The binder, a nanobody, covers a patch of bacterial elongation factor Ts where helices, strands and loops meet. One part offers aromatic and small hydrophobic side chains beside a histidine-bearing loop; the other mixes proline and valine with charged residues.

Target sequence: MPVSPAAVKELRELTGAGILDCKNALEQANGDLQNAKDILRKRGLAVAAKRAERATAEGLIHSYLHHDGRLGALVEINCESDFVSRTEDFRQLAQDIALHVAATNPRYVSQDEIPDGAEGAPEELCLLLQPFVRDESVTIQDMTNEVIRKTGENVRVRRFARFELGR

Starting nanobody: EVQLVESGGGLVKPGGSLRLSCAASGFYLDLFSMAWFRQAPGKEREFVSKIEWDGSTEYADSVKGRFTISRDNAKNSLYLQMNSLRAEDTAVYYCARIYRGIKGLQVIWGQGTLVTVSS

Predicted structure:
């Protein structure tokens, strides 16, 4: 199915994906822009799976401090190279995750960290499984996977800390 | 414990005004999507207004131009200013925190405050 150059340009501008990837996603989606975006998101999941074994020794620590000074969070996010750690995509991911941790008070990063017998659903306890408070159409894992896709490096959320005054 | 407590309801004549308040505790209100719903006797609970984390707002058609949603982050409170009230605005009004997650829509409700518009 031919896909218009205008539709390919629009998807590129929205997603940052390469021209061929956008064209193929639109062809697979029969020209439906939203479905094409979902196809590209699912490819990010596949890329992330291939990267997951790579060691991550670089990264940054980012914070969120609520404007009243009574709530804050720190997050450590790792990547493979110092170059990626300085990109806007990586910094934005870290900033978003710190805010999300402050807002939702997760207990663990991933499902694998849940102790036997812990109470609560994994989706309530685990950061990576939670929909992002500012865009509930994606989970924190989805956001991480998208940065892995864009940068070509493994990226992982290592740990976080949350403080609420009086707690 | 997450709680929402509404206040400010009462009896008001048609054409009058009323301001509802909702005090939030256990979470920071400006980090979430917050809304007002209402339920008239014998009817389903219906959407009235929403304010997103970024301050953007949405209103049901039936209240546009008459109702204004707002929040005060320092007091962790949500407000609904209701002007030009009509008999059909009579309902129990509920404050809500809305979060659409993997399990579907998650809503934390307050206990409600009664608004009666009557001559």
């Amino acid at each position: 199915m031919p896909v218009s150059p205008a539709a390919v340009k629009e998807l590129r501008e929205l997603t940052g994906a390469g021209i061929l990837d956008c064209k193929n996603a639109l062809e697979q989606a029969n020209g439906d822009l939203q479905n094409a975006k979902d196809i590209l998101r699912k490819r990010g999941l596949a890329v992330a799976a291939k990267r997951a074994e790579r060691a991550t020794a670089e990264g940054l620590i980012h914070s969120y401090l609520h404007h009243d000074g009574r709530l804050g969070a720190l997050v450590e996010i790792n990547c493979e190279s110092d170059f990626v750690s300085r990109t806007e995509d990586f910094r934005q991911l870290a900033q978003d995750i710190a805010l999300h941790v402050a807002a939702t008070n997760p207990r663990y990063v991933s499902q694998d960290e849940i102790p036997d017998g812990a109470e609560g659903a994994p989706e309530e306890l685990c950061l990576l499984l939670q929909p992002f408070v500012r865009d509930e159409s994606v989970t924190i894992q989805d956001m991480t996977n998208e940065v892995i896709r864009k940068t070509g490096e493994n990226v992982r959320v290592r740990r976080f800390a949350r403080f609420e005054l009086g707690r | 414990e997450v709680q929402l407590v509404e206040s400010g309801g009462g009896l008001v004549k048609p054409g009058g005004s009323l301001r509802l308040s909702c005090a939030a505790s256990g979470f920071y209100l400006d980090l979430f999507s917050m809304a007002w719903f209402r339920q008239a006797p014998g009817k389903e609970r219906e959407f009235v207004s929403k304010i997103e984390w970024d301050g953007s707002t949405e209103y049901a058609d039936s209240v546009k131009g008459r109702f204004t949603i707002s929040r005060d982050n320092a007091k962790n409170s949500l407000y609904l200013q209701m002007n030009s009230l009509r008999a059909e605005d009579t309902a129990v009004y509920y404050c809500a925190r809305i979060y659409r997650g993997i399990k579907g829509l998650q809503v934390i409700w307050g206990q409600g405050t009664l608004v009666t518009v009557s001559s």

Numbering is sequential along each chain and follows no antibody scheme. Initially, the binder's CDR1 loop meets target H66, H67, L71 and A103, CDR2 meets R134, and CDR3 meets L129, P131, V133 and E136. Each variant is compared with the incumbent, the best design so far. All structures and binding outcomes here are computed, not measured.

## W53→E

Substituting W53→E in CDR2 gives a variant that scores far below the starting design. The tryptophan rests against target R134. Glutamate could in principle pair with that arginine, but no reliable binding pose emerges, so its contacts are unknown.

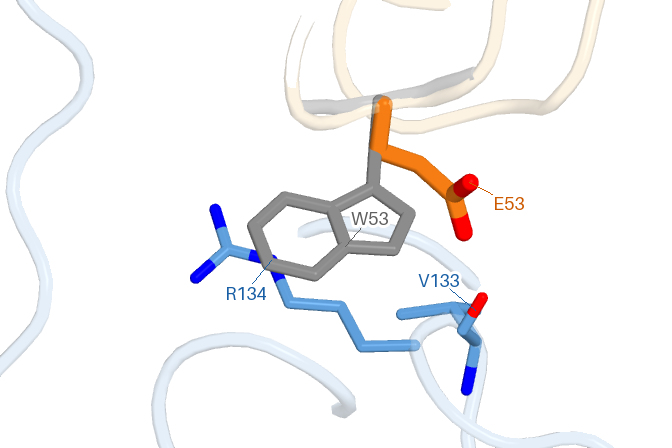
W53→E laid onto the earlier pose, with the old side chain gray, the new one orange, and target V133 and R134 blue. Each close-up shows one of several predicted models, with close polar atoms joined by dashes; some don't hold up in repeat predictions, and the text doesn't count them.

## L31→F

With L31→F in CDR1, the variant scores above the starting design and becomes the incumbent. Leucine touches target H66 and A103; phenylalanine also reaches Y64, L71 and L99. The larger ring probably fills this mostly hydrophobic pocket better, although binder F32 loses contact with target A103.

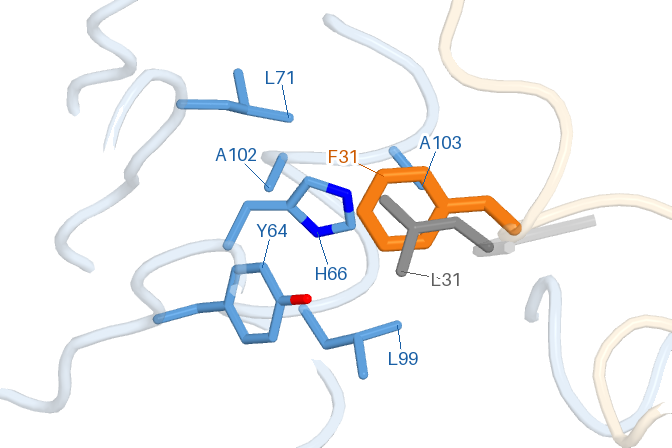
L31→F among target Y64, H66, L71, L99, A102 and A103.

## Y99→K

The CDR3 substitution Y99→K scores below the incumbent. Tyrosine hydrogen-bonds to the backbone of target P131 and lies against P131, V133 and E136. Lysine only grazes E136, and its complementary charge apparently cannot make up for the lost contacts.

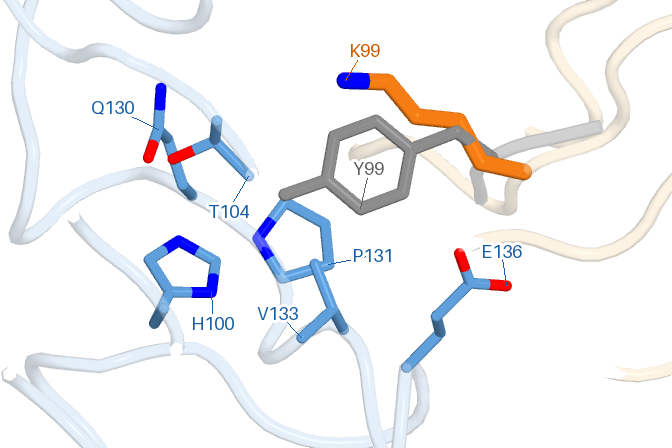
Y99→K with target H100, T104, Q130, P131, V133 and E136.

## Y99→A

At the same position, Y99→A scores far below the incumbent. Alanine loses the bond to target P131 and scarcely reaches V133 and E136, probably leaving a gap. Binder D30 also loses its hydrogen bond to target H67.

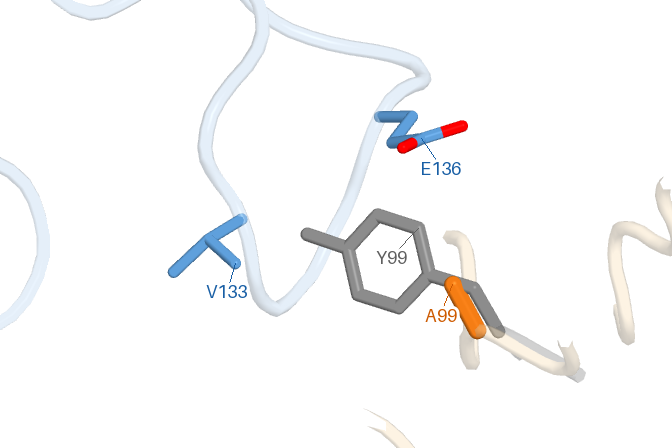
Y99→A near target V133 and E136, with the old binder laid onto the new pose.

## G101→L

The variant with G101→L in CDR3 scores above the incumbent and replaces it. Glycine only brushes target P131, and leucine makes similarly faint contact with E123 and P131, so contacts do not explain the gain. Replacing a flexible glycine may steady the loop.

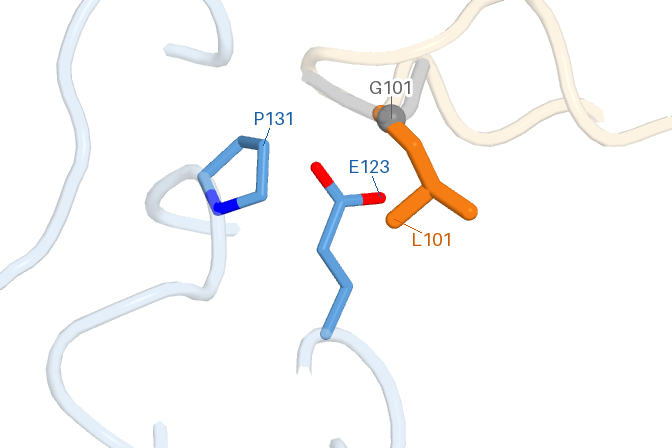
G101→L beside target E123 and P131.

## K103→S

Further along CDR3, K103→S scores above the incumbent and is carried forward with F31 and L101. Lysine leans on target E123, whereas serine hydrogen-bonds to it through both backbone and side-chain contacts. Binder F32 also regains target A103. A short polar group seems to fit this glutamate better than a long, oppositely charged one.

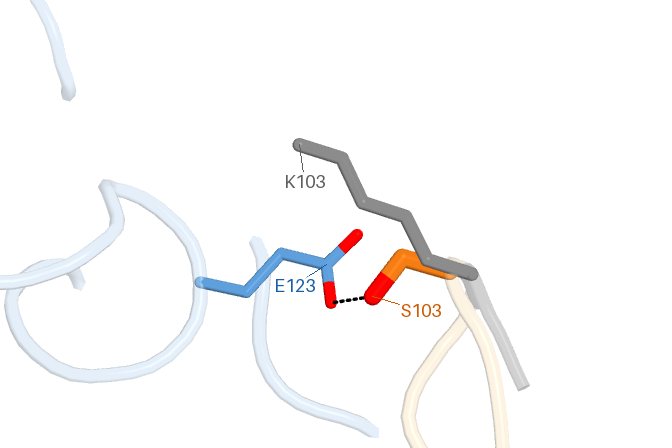
K103→S beside target E123.

## W53→I

In CDR2, W53→I scores far below the incumbent. Isoleucine still contacts target R134, but binder D30 loses its bond to target H67, and binder F32 leaves target A103. Tryptophan's broad ring may help seat the whole nanobody in a way that a smaller hydrophobic group cannot.

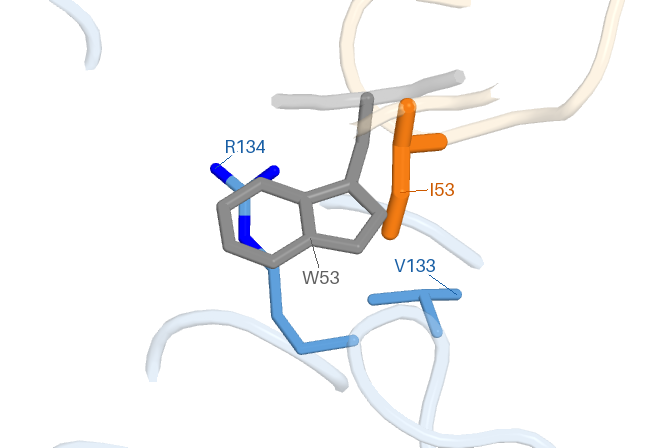
W53→I with target V133 and R134.

## I102→K

The I102→K variant scores about level with the incumbent, which stays. Either side chain at this CDR3 position rests against target T139. Lysine's hydrocarbon stem can plausibly stand in for isoleucine here.

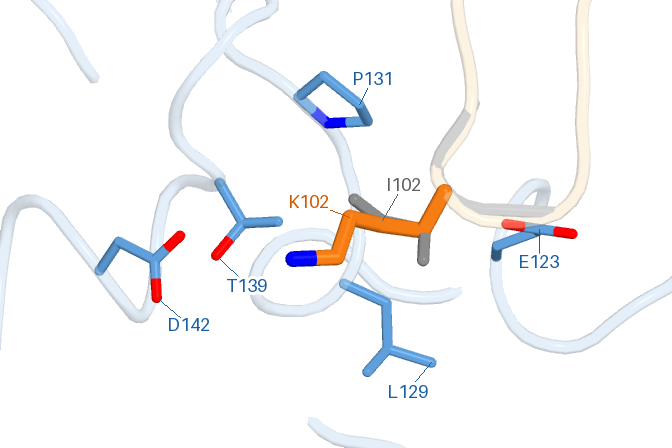
I102→K with target E123, L129, P131, T139 and D142.

## L101→Y

Making L101→Y leaves the score about unchanged, and leucine is retained. In the incumbent, leucine now lies against target E123; tyrosine extends that contact to E124. Touching more of this acidic surface brings no predicted gain in binding.

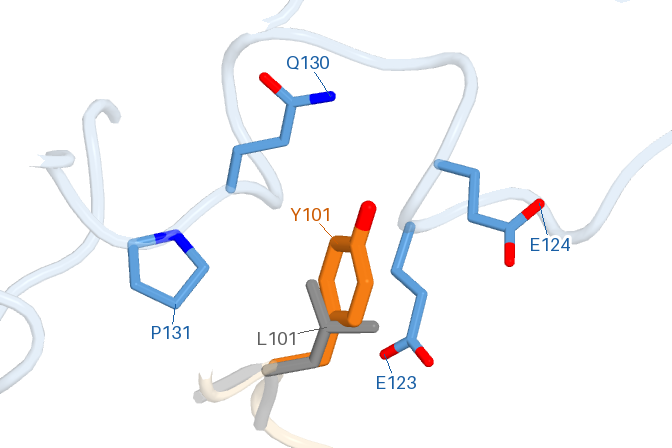
L101→Y near target E123, E124, Q130 and P131.

## F31→Y

In CDR1, F31→Y scores below the incumbent. Tyrosine adds hydrogen bonds to target Y64 and H66 but gives up phenylalanine's contacts with L71 and A102. Binder D30 and F32 also lose their hold on target H67 and A103, respectively. Accommodating the hydroxyl seems to cost more than its bonds return.

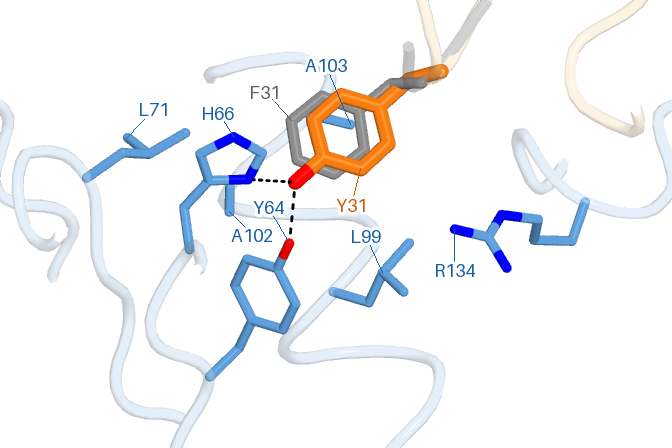
F31→Y among target Y64, H66, L71, L99, A102, A103 and R134.

## F32→N

The neighbouring substitution F32→N scores far below the incumbent. Phenylalanine bridges target A103 and V133, while asparagine finds no lasting contact. Binder Y99 also loses its bond to target P131 and its packing against P131 and E136. New contacts from binder R100, L101 and I102 do not compensate, suggesting that the ring both covers hydrophobic surface and supports Y99.

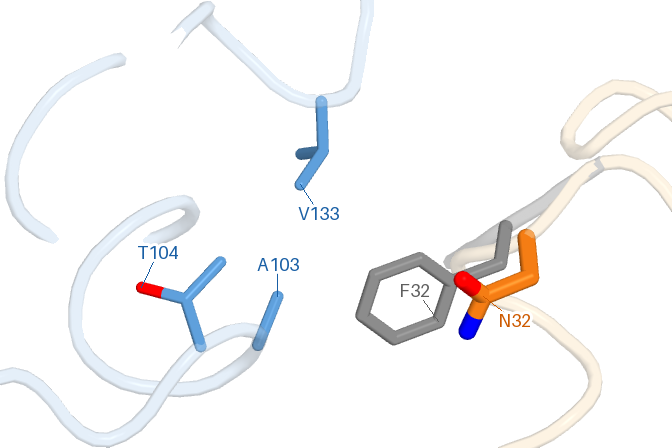
F32→N with target A103, T104 and V133.

## Y99→R

With Y99→R, the variant scores on a par with the incumbent, so tyrosine stays. Arginine trades the contacts with target P131 and E136 for one with T104. Binder F32 reaches T104 too, and binder I102 gains a backbone hydrogen bond to target E123. Since lysine and alanine both fall short, a large side chain with a flat end may matter more than charge.

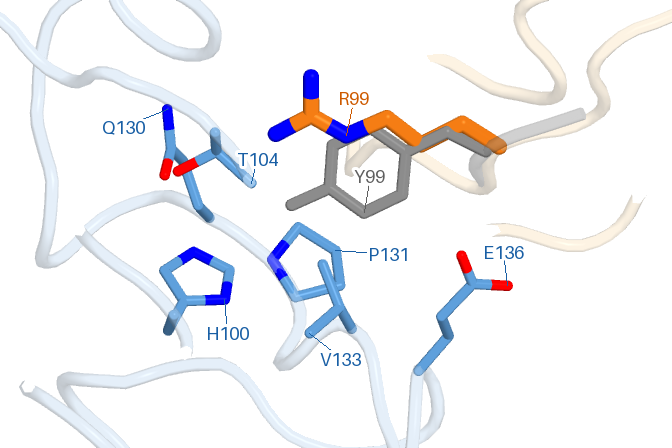
Y99→R with target H100, T104, Q130, P131, V133 and E136.

## F32→P

The F32→P variant scores far below the incumbent. It removes the ring that spans target A103 and V133, and the binder can no longer be placed with confidence. Proline restricts the backbone and may also distort CDR1.

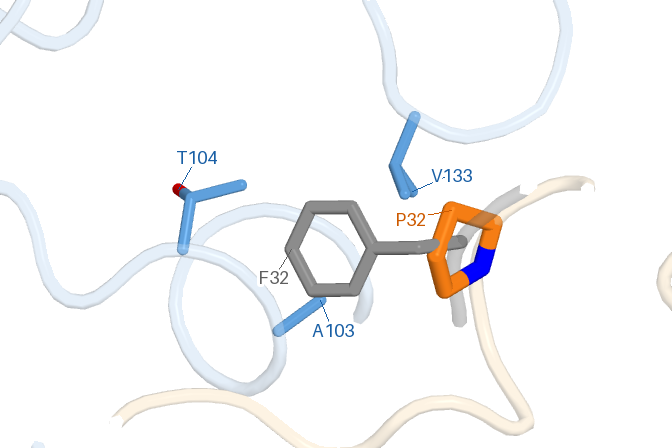
F32→P with target A103, T104 and V133.

## W53→V

Substituting W53→V puts the score far below the incumbent's. Valine hardly reaches target R134, binder D30 loses its bond to target H67, and binder F31 leaves target L71, although binder Y28 picks up target D68. As with glutamate and isoleucine, the likely deficit is an aromatic face for the arginine to lie against.

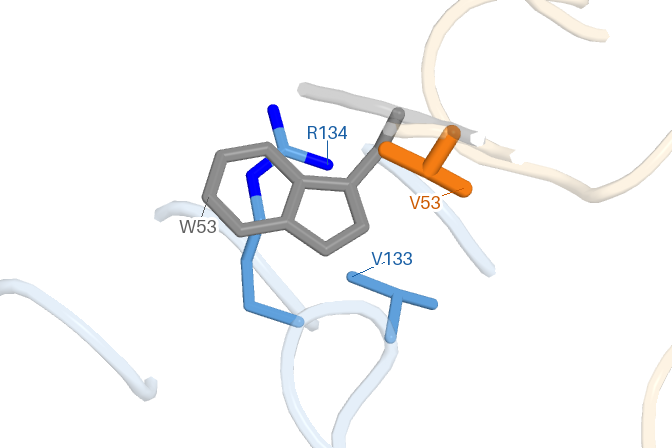
W53→V with target V133 and R134.

## D30→E

The CDR1 substitution D30→E scores about the same as the incumbent and is not adopted. Aspartate hydrogen-bonds to target H67; glutamate keeps that bond while also bonding to and resting against H66. The longer chain's flexibility may offset the added contact.

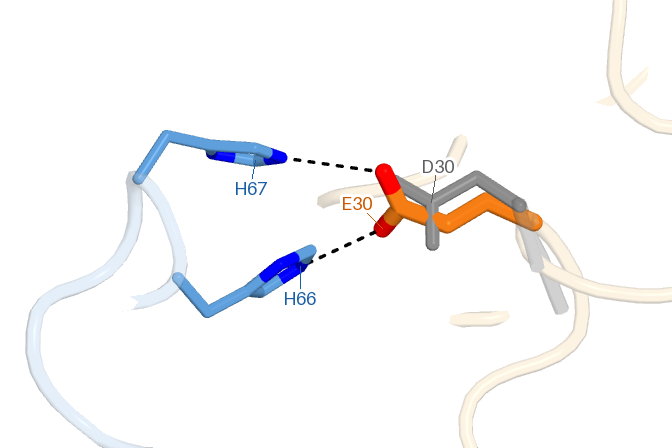
D30→E beside target H66 and H67.

## Y28→F

Also in CDR1, Y28→F scores roughly even with the incumbent, which is kept. Both rings contact target H66 and L71, and phenylalanine adds R70 and E164. The hydroxyl appears dispensable.

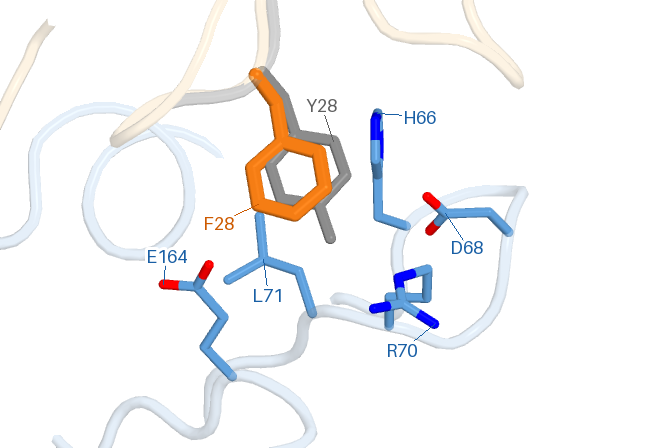
Y28→F with target H66, D68, R70, L71 and E164.

## What the target wants

The best design carries L31→F, G101→L and K103→S. It scores far above the start, and its interface is predicted with confidence.

Final nanobody: EVQLVESGGGLVKPGGSLRLSCAASGFYLDFFSMAWFRQAPGKEREFVSKIEWDGSTEYADSVKGRFTISRDNAKNSLYLQMNSLRAEDTAVYYCARIYRLISGLQVIWGQGTLVTVSS

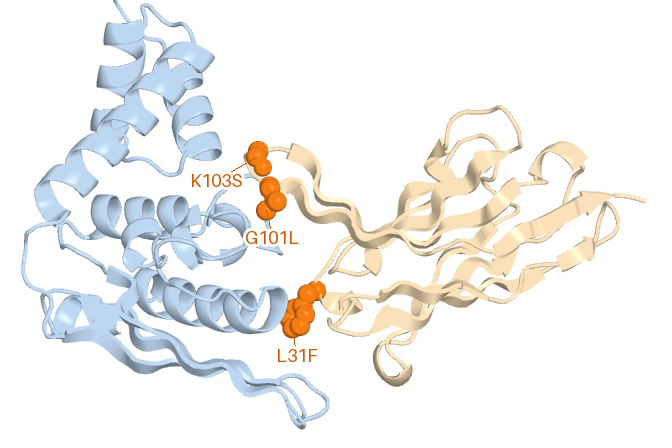
The whole final complex, with the target pale blue, the binder pale orange and side chains that differ from the start as orange spheres.

The predictions favor an interface carried by aromatic binder residues: F31 in the pocket around target Y64, L71 and L99, F32 across target A103 and V133, and W53 against target R134. Binder position 99 does best with tyrosine or arginine. Near target E123, the binder fares better with leucine than glycine at 101, and with a hydrogen-bonding serine than lysine at 103. There is latitude for phenylalanine at 28, glutamate at 30, tyrosine at 101 or lysine at 102, each tested singly.

The predictions argue against smaller, nonaromatic residues at binder positions 32 and 53, alanine or lysine at 99, and a hydroxyl on the ring at 31. On this surface they favor a close fit, and neither an opposite charge nor an extra hydrogen bond is enough to ensure stronger modelled binding.